# Tuning a minibinder against an Hpt domain

A lone tyrosine sits at the end of a helix in this site on the Hpt domain-containing protein from Candidatus Binatus sp. Just before it come glycines and a serine, whose small size leaves the backbone accessible, and nearby lie leucines and a cluster of aspartates. The starting design was a 76-residue minibinder that faced this surface with two helices.

Target sequence: MPDRVIVEVDEDLSDLIPGFMAHKRADINTIFDAVTRRDYAEIGRIAHRVKGEGGSYGFDAMTEIGRSLEHAAATRDDGAVTTLARQLLSYLDRVEVVFQPAKD

Starting binder: MDVEEAFEIVETLLNSGLSDKEIKKLLKALQRRGAYKELKVNVEQTTVEFTDKNGDTKEYFMPKSDAKKLEKILKQ

Backbone model:
């Protein structure tokens, strides 16, 4: 049984999806680096962006992970940050975007 | 999703580095998903007003620079 997460996205956003996905993967790499530097402010800023952009594209699980990351950064919890960043990476690997006609 | 979440998303988008055209697309998609029925900005008062799908309204403050940017996007 495929371990995929279906996300339905309006087709007029289709040109934005590749850049969005690539940017979120880069954000994950930045979070891992920021943990080694103990830069929780940067982790928090990235987490806040992950939460909001997740919501803007309708990636609900991303929103939840972003919110948890933001909290983990605020409490300086390296273990939680690392765990949540891995969860986000796993989520991105499992996402299958299905485009649907935008209803005007 | 409620209008408070919609406001947080709008706030994120205005500070995202995306172009005005890209932000407008995302705002329209958010509206199509039912997060809000109508969105009005008052730059003088630095507020944004969301009307939910039931016709109820909520108003939020935002930085003036954000309000000006949002007004520009909505007028396009």
């Amino acid at each position: 049984m495929p371990d995929r997460v279906i996300v339905e996205v309006d087709e007029d956003l289709s040109d934005l999806i590749p850049g969005f996905m690539a940017h979120k993967r880069a954000d994950i790499n930045t979070i891992f680096d920021a943990v080694t530097r103990r830069d929780y402010a940067e982790i928090g800023r990235i987490a806040h962006r992950v939460k909001g952009e997740g919501g803007s594209y309708g990636f609900d699980a991303m929103t939840e992970i972003g919110r948890s990351l933001e909290h983990a950064a605020a409490t300086r919890d390296d273990g939680a940050v690392t765990t949540l960043a891995r969860q986000l990476l796993s989520y991105l690997d499992r996402v299958e975007v299905v485009f649907q006609p935008a209803k005007d | 999703m409620d209008v408070e979440e919609a406001f947080e998303i709008v706030e994120t988008l205005l500070n995202s580095g995306l172009s005005d055209k890209e932000i407008k697309k995302l705002l329209k998609a958010l509206q199509r998903r039912g997060a809000y029925k109508e969105l009005k900005v008052n730059v003088e008062q630095t507020t944004v007003e969301f009307t939910d799908k039931n016709g109820d309204t909520k108003e939020y403050f935002m930085p003036k620079s954000d309000a000006k940017k949002l007004e520009k996007i909505l007028k396009q």

All structures and outcomes here were computed, and none was measured. Each step made substitutions in the parent, meaning the best design up to that point.

## 1. E22W, A29K and R33L

All three substitutions fell in the binder's second helix. E22 rested against target L16, A29 grazed target D10 and L13, and R33 hydrogen-bonded to the backbone of target G55 and S56. Once the binder acquired them, the complex was predicted to be far less stable.

The variant had no reliable placement on the target. Leucine cannot make arginine's side-chain hydrogen bonds, and the other replacements added bulk, but the blame could not be divided among them.

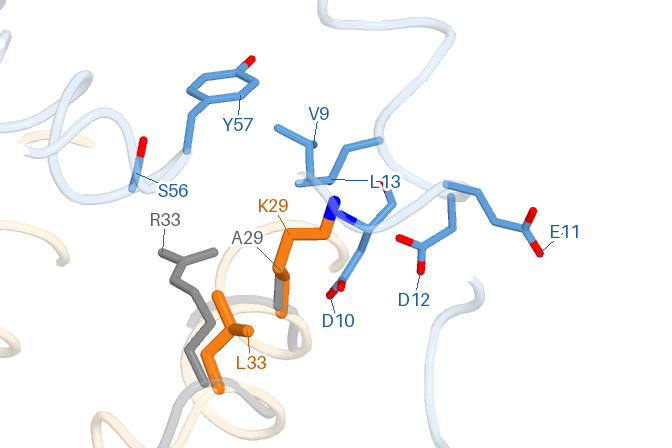
R33L and A29K are overlaid on the parent's pose near target D10, L13, S56 and Y57, with old side chains gray, new ones orange and target residues blue. The close-ups each come from a single predicted structure, whose polar contacts are dashed; the text counts only contacts that most of the models share.

## 2. T12I and R33E

Binder T12, in the first helix, lay against target R49 and G52, while binder R33 held the backbone of target G55 and S56. Given T12I and R33E, the variant was expected to fall far short of the parent in binding.

No trustworthy pose emerged. I suspect R33E, since glutamate cannot donate hydrogen bonds to backbone carbonyls and brings negative charge toward an acidic region, but neither substitution was tested alone.

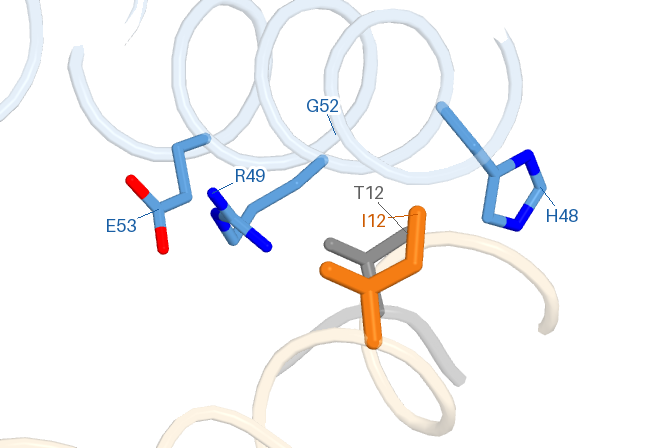
T12I is shown with target H48, R49, G52 and E53.

## 3. A29M

Binder A29, in the second helix, only brushed target D10 and L13. With methionine there, the binder was predicted to bind far less avidly.

Its position on the target became uncertain. The likely explanation is that alanine occupied a space too tight for a long side chain. A light contact does not always mean there is room to grow.

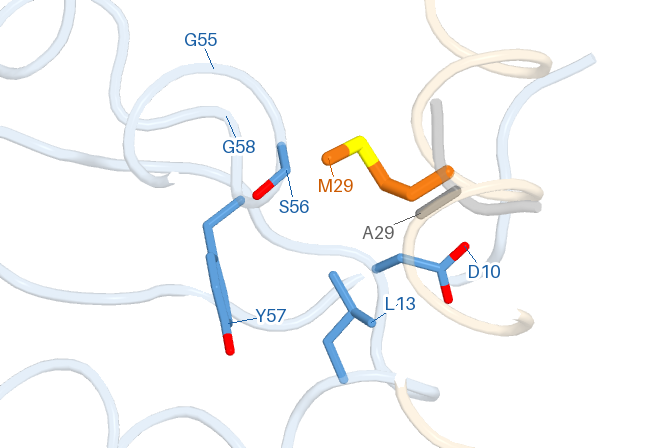
A29M is shown among target D10, L13, S56 and Y57.

## 4. L26D

L26, on the binder's second helix, nestled among target L13, L16, S56 and Y57. With aspartate in its place, the modelled complex was far less stable.

No convincing arrangement of the two chains remained. Burying a carboxylate among leucines and an aromatic ring strips away its water with little compensation, which probably added to the cost of losing leucine's packing.

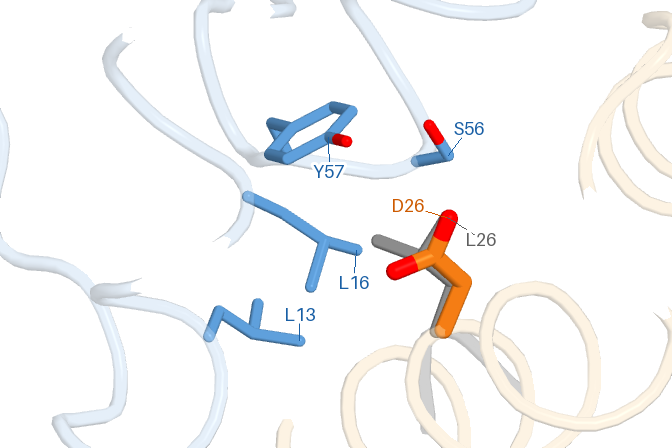
L26D is overlaid on the parent's pose beside target L13, L16, S56 and Y57.

## 5. I9T, L13Q and S16K

In the binder's first helix, I9 covered target G55 and S56, and L13 met target S56. Binder loop residue S16 just reached target E53. Given these three substitutions, the variant was expected to trail the parent in binding by a wide margin.

It could not be placed with confidence. Making positions 9 and 13 polar may have removed a nonpolar cover from the target helix, although S16K could also have contributed.

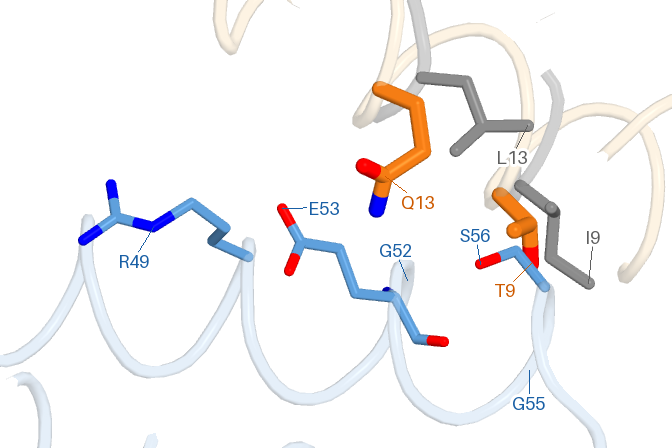
I9T and L13Q are overlaid on the parent's pose near target G52, E53, G55 and S56.

## 6. E22A, K25L and R33V

Along the binder's second helix, E22 touched target L16, K25 formed a salt bridge with target D15, and R33 bonded to the backbone of target G55 and S56. With all three made nonpolar, the binder was predicted to hold the target far less avidly.

The pose was again unresolved. Added hydrophobicity presumably could not make up for the lost polar interactions, and the starting design remained the parent.

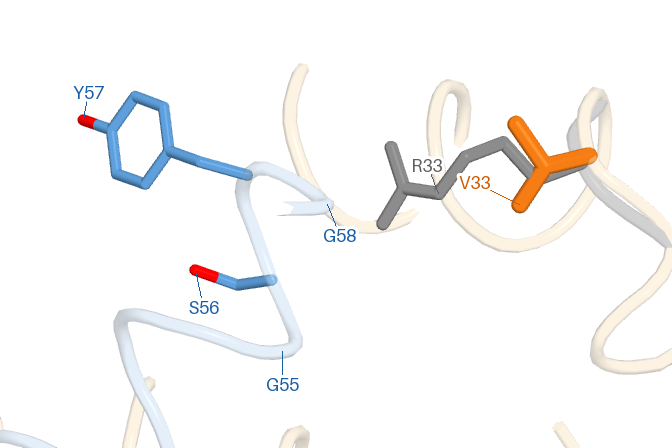
R33V is overlaid on the parent's pose next to target G55, S56, Y57 and G58.

## 7. T12Q and E22D

Binder T12 sat against target R49 and G52, and binder E22 against target L16. After both substitutions, the complex was predicted to be more stable, and this variant became the parent.

Binder Q12 kept the contact with target G52 and hydrogen-bonded to the backbone of target R49, while binder D22 still touched target L16. Binder L13 and L26 both lost contact with target S56. Glutamine's longer reach may have helped, but its share could not be separated from that of E22D.

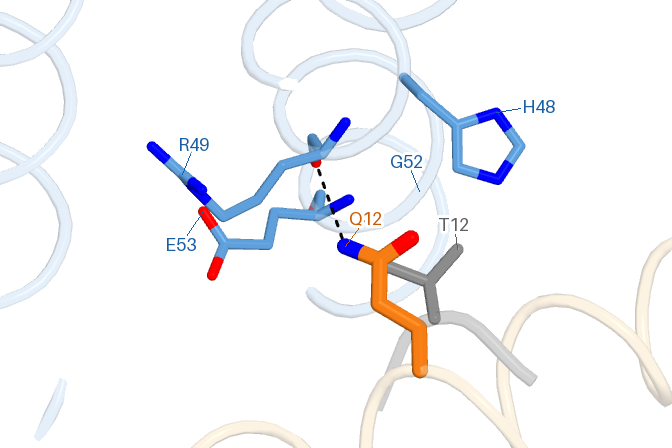
T12Q is shown facing target H48, R49, G52 and E53.

## 8. L30M

Binder L30, in the second helix, made only glancing contact with target G55. Given methionine, the variant was expected to surpass the parent in binding, and it was carried forward.

M30 settled against target S56. Binder L13 regained its contact with that serine, and binder I9 now reached target G52. Methionine's flexible, unbranched chain probably fitted this shallow surface better and let its neighbours close in.

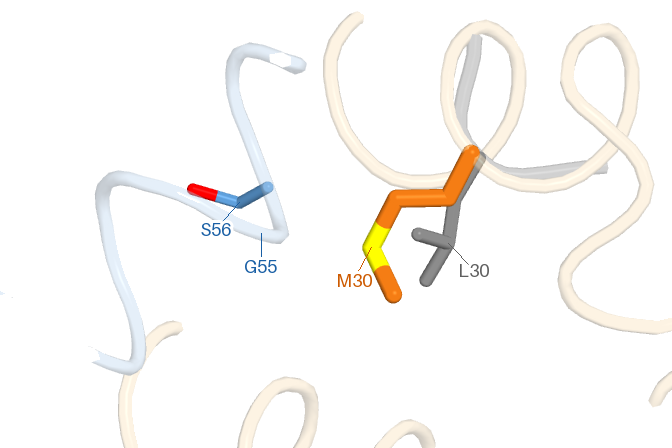
L30M is shown beside target G55 and S56.

## 9. D20L

Binder D20, in the second helix, had no consistent contact with the target. With leucine, the binder was predicted to bind much as before, so the parent stayed.

Leucine found no steady partner either, which probably explains why losing the charge mattered so little.

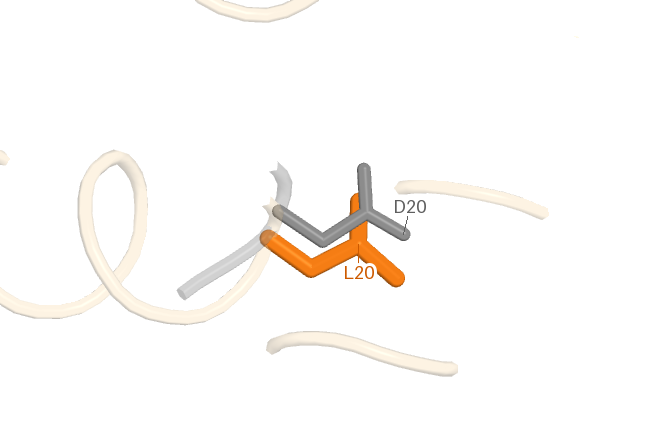
D20L is shown with no target residue close enough to draw.

## 10. A29K

Binder A29 still skimmed target D10 and L13, and this time lysine was introduced alone. The resulting complex was computed to be far less stable.

There was no dependable pose. Lysine might in principle have paired with target D10, but its failure alongside methionine's suggests that size mattered more than charge here.

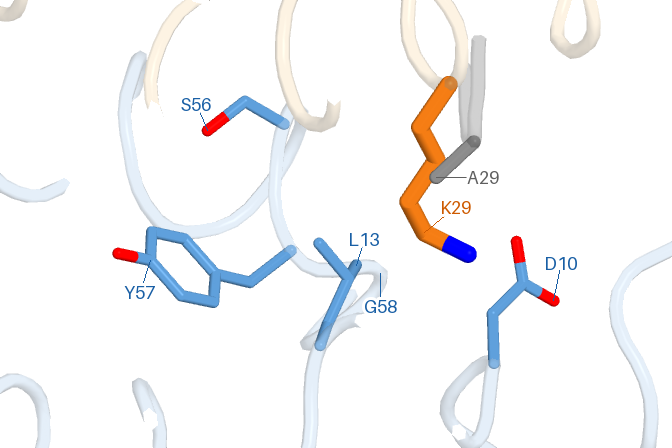
A29K is shown among target D10, L13, S56 and Y57.

## 11. K28R and V48A

Neither K28, in the binder's second helix, nor V48, in its second strand, steadily touched the target. Given both substitutions, the variant was expected to roughly equal the parent in binding, and it was not kept.

Binder R28 only grazed target D104, and A48 made no lasting contact. So marginal an approach to the target's last residue probably offered little.

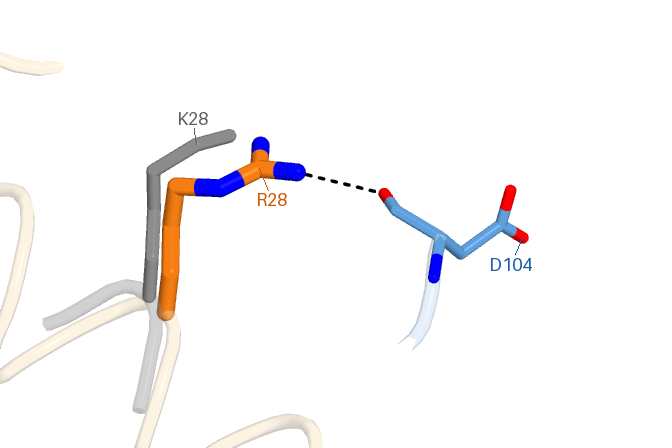
K28R is shown near target D104.

## 12. Q12D and A29S

In the current parent, binder Q12 hydrogen-bonded to the side chain and backbone of target H48, and binder A29 lightly touched target D10 and L13. With Q12D and A29S, the binder was predicted to bind about as avidly as before, and the parent was retained.

Binder D12 kept the bond to the histidine side chain but lost the backbone one, while binder S29 hydrogen-bonded to target D10. These effects may have cancelled, or each may have been small. Serine apparently fitted where longer side chains had not.

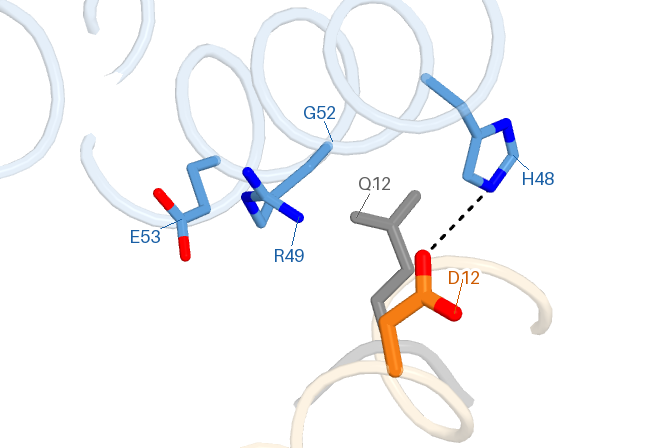
Q12D is shown with target H48, R49, G52 and E53.

## 13. Q12V, N15D and E49I

Binder Q12 was bonded to target H48, whereas N15 in the binder's first helix and E49 in its second strand had no steady target partners. Once the binder acquired all three substitutions, the modelled complex was more stable, making this the new parent.

Binder V12 lay against target R49 and G52, while binder D15 and I49 stayed out of regular contact. Binder E8 gained a salt bridge to target K51 and binder L26 returned to target S56, though binder R32 lost a hydrogen bond to the backbone of target K103. A compact valine may have seated the helix better, but indirect effects of the other substitutions could not be excluded.

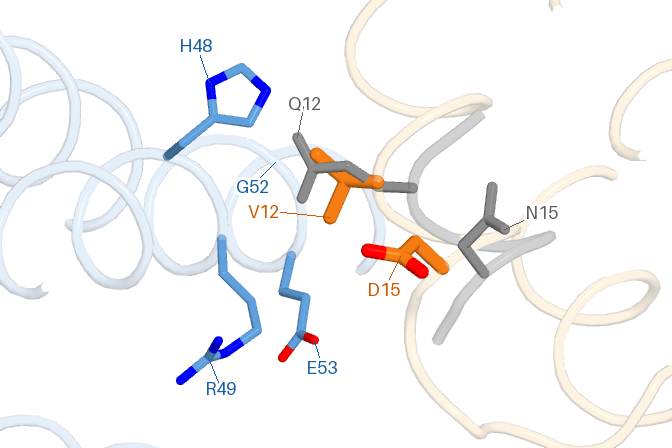
Q12V and N15D are shown with target H48, R49, G52 and E53.

## 14. D20L

Binder D20 still lacked a steady target contact when leucine was tried on the new parent. The variant was expected to approximately match the parent in binding, and it was set aside.

L20 again engaged nothing consistently, as would fit a position outside the interface.

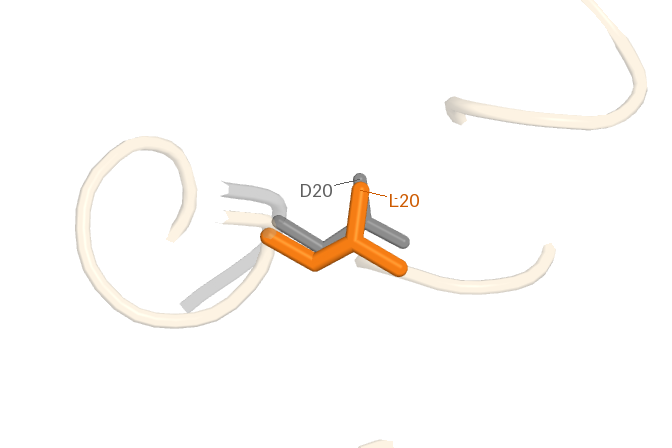
D20L is shown without any target residue in drawing range.

## 15. E5P and R32H

Binder E5, in the first helix, formed a salt bridge with target R67. Binder R32, in the second, bridged to target D10, D12 and D104 and leaned on target A102. With E5P and R32H, the binder was predicted to bind less avidly, so the parent stood.

Binder P5 had no steady contact, H32 merely rested on target K103, and binder M1 left target G55. The lost salt bridges were the likely cause, since histidine is shorter than arginine and mostly neutral. Proline may also have disturbed the first helix.

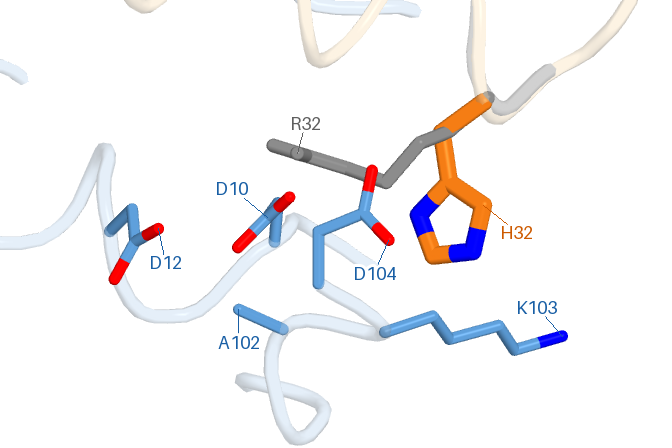
R32H is shown with target D10, D12, A102, K103 and D104.

## 16. E8Y and R33M

Binder E8, in the first helix, paired with target K51, while binder R33 bonded to the backbone of target G55 and S56 and touched G58. After both substitutions, the complex was predicted to be far less stable, and the variant was dropped.

Binder Y8 hydrogen-bonded to target H48 and lay across target H48, K51 and G52, but M33 only skimmed arginine's former partners. The salt bridge from binder E5 to target R67 also disappeared. The new contacts apparently could not repay the lost salt bridges and arginine hydrogen bonds.

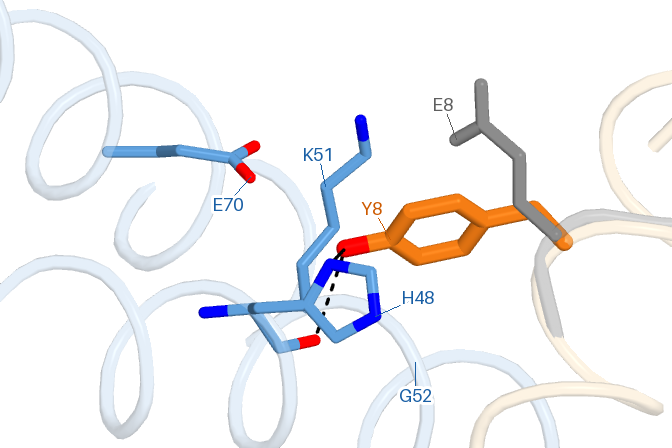
E8Y is shown with target H48, K51, G52 and E70.

## The final design

The best design came from step 13 and carried T12V, N15D, E22D, L30M and E49I relative to the start. It was predicted to bind far better than the starting design, with a confidently modelled interface.

Final binder: MDVEEAFEIVEVLLDSGLSDKDIKKLLKAMQRRGAYKELKVNVEQTTVIFTDKNGDTKEYFMPKSDAKKLEKILKQ

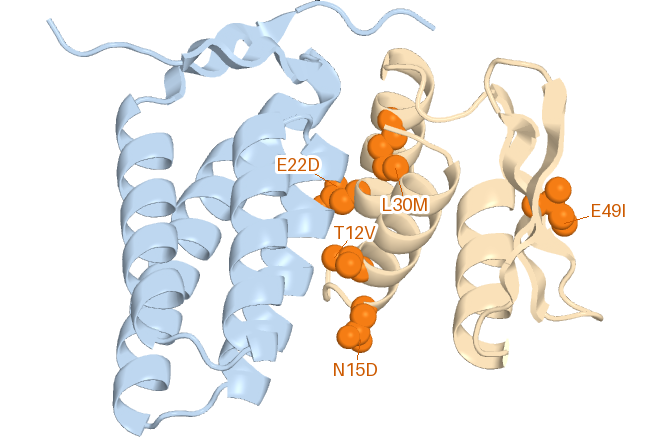
The whole final complex is shown with the target pale blue, the binder pale orange and side chains that differ from the start as orange spheres.

## What this target wants from a binder

The predictions favored nonpolar side chains over target G52, G55 and S56, supplied by binder I9, V12, L13 and M30, with binder L26 against target L13 and Y57. Only L30M was isolated as an improvement, and position 12 also accommodated polar residues.

Around that core, they favored complementary charges: binder E5 and E8 opposite target R67 and K51, binder K25 opposite target D15, and binder R32 among target D10, D12 and D104. They also favored arginine at binder position 33, bonding to the target backbone. Every variant lacking it fared far worse, although each carried other substitutions.

The clearest things to avoid were aspartate at binder position 26 and long side chains at position 29, where the predictions tolerated alanine or serine.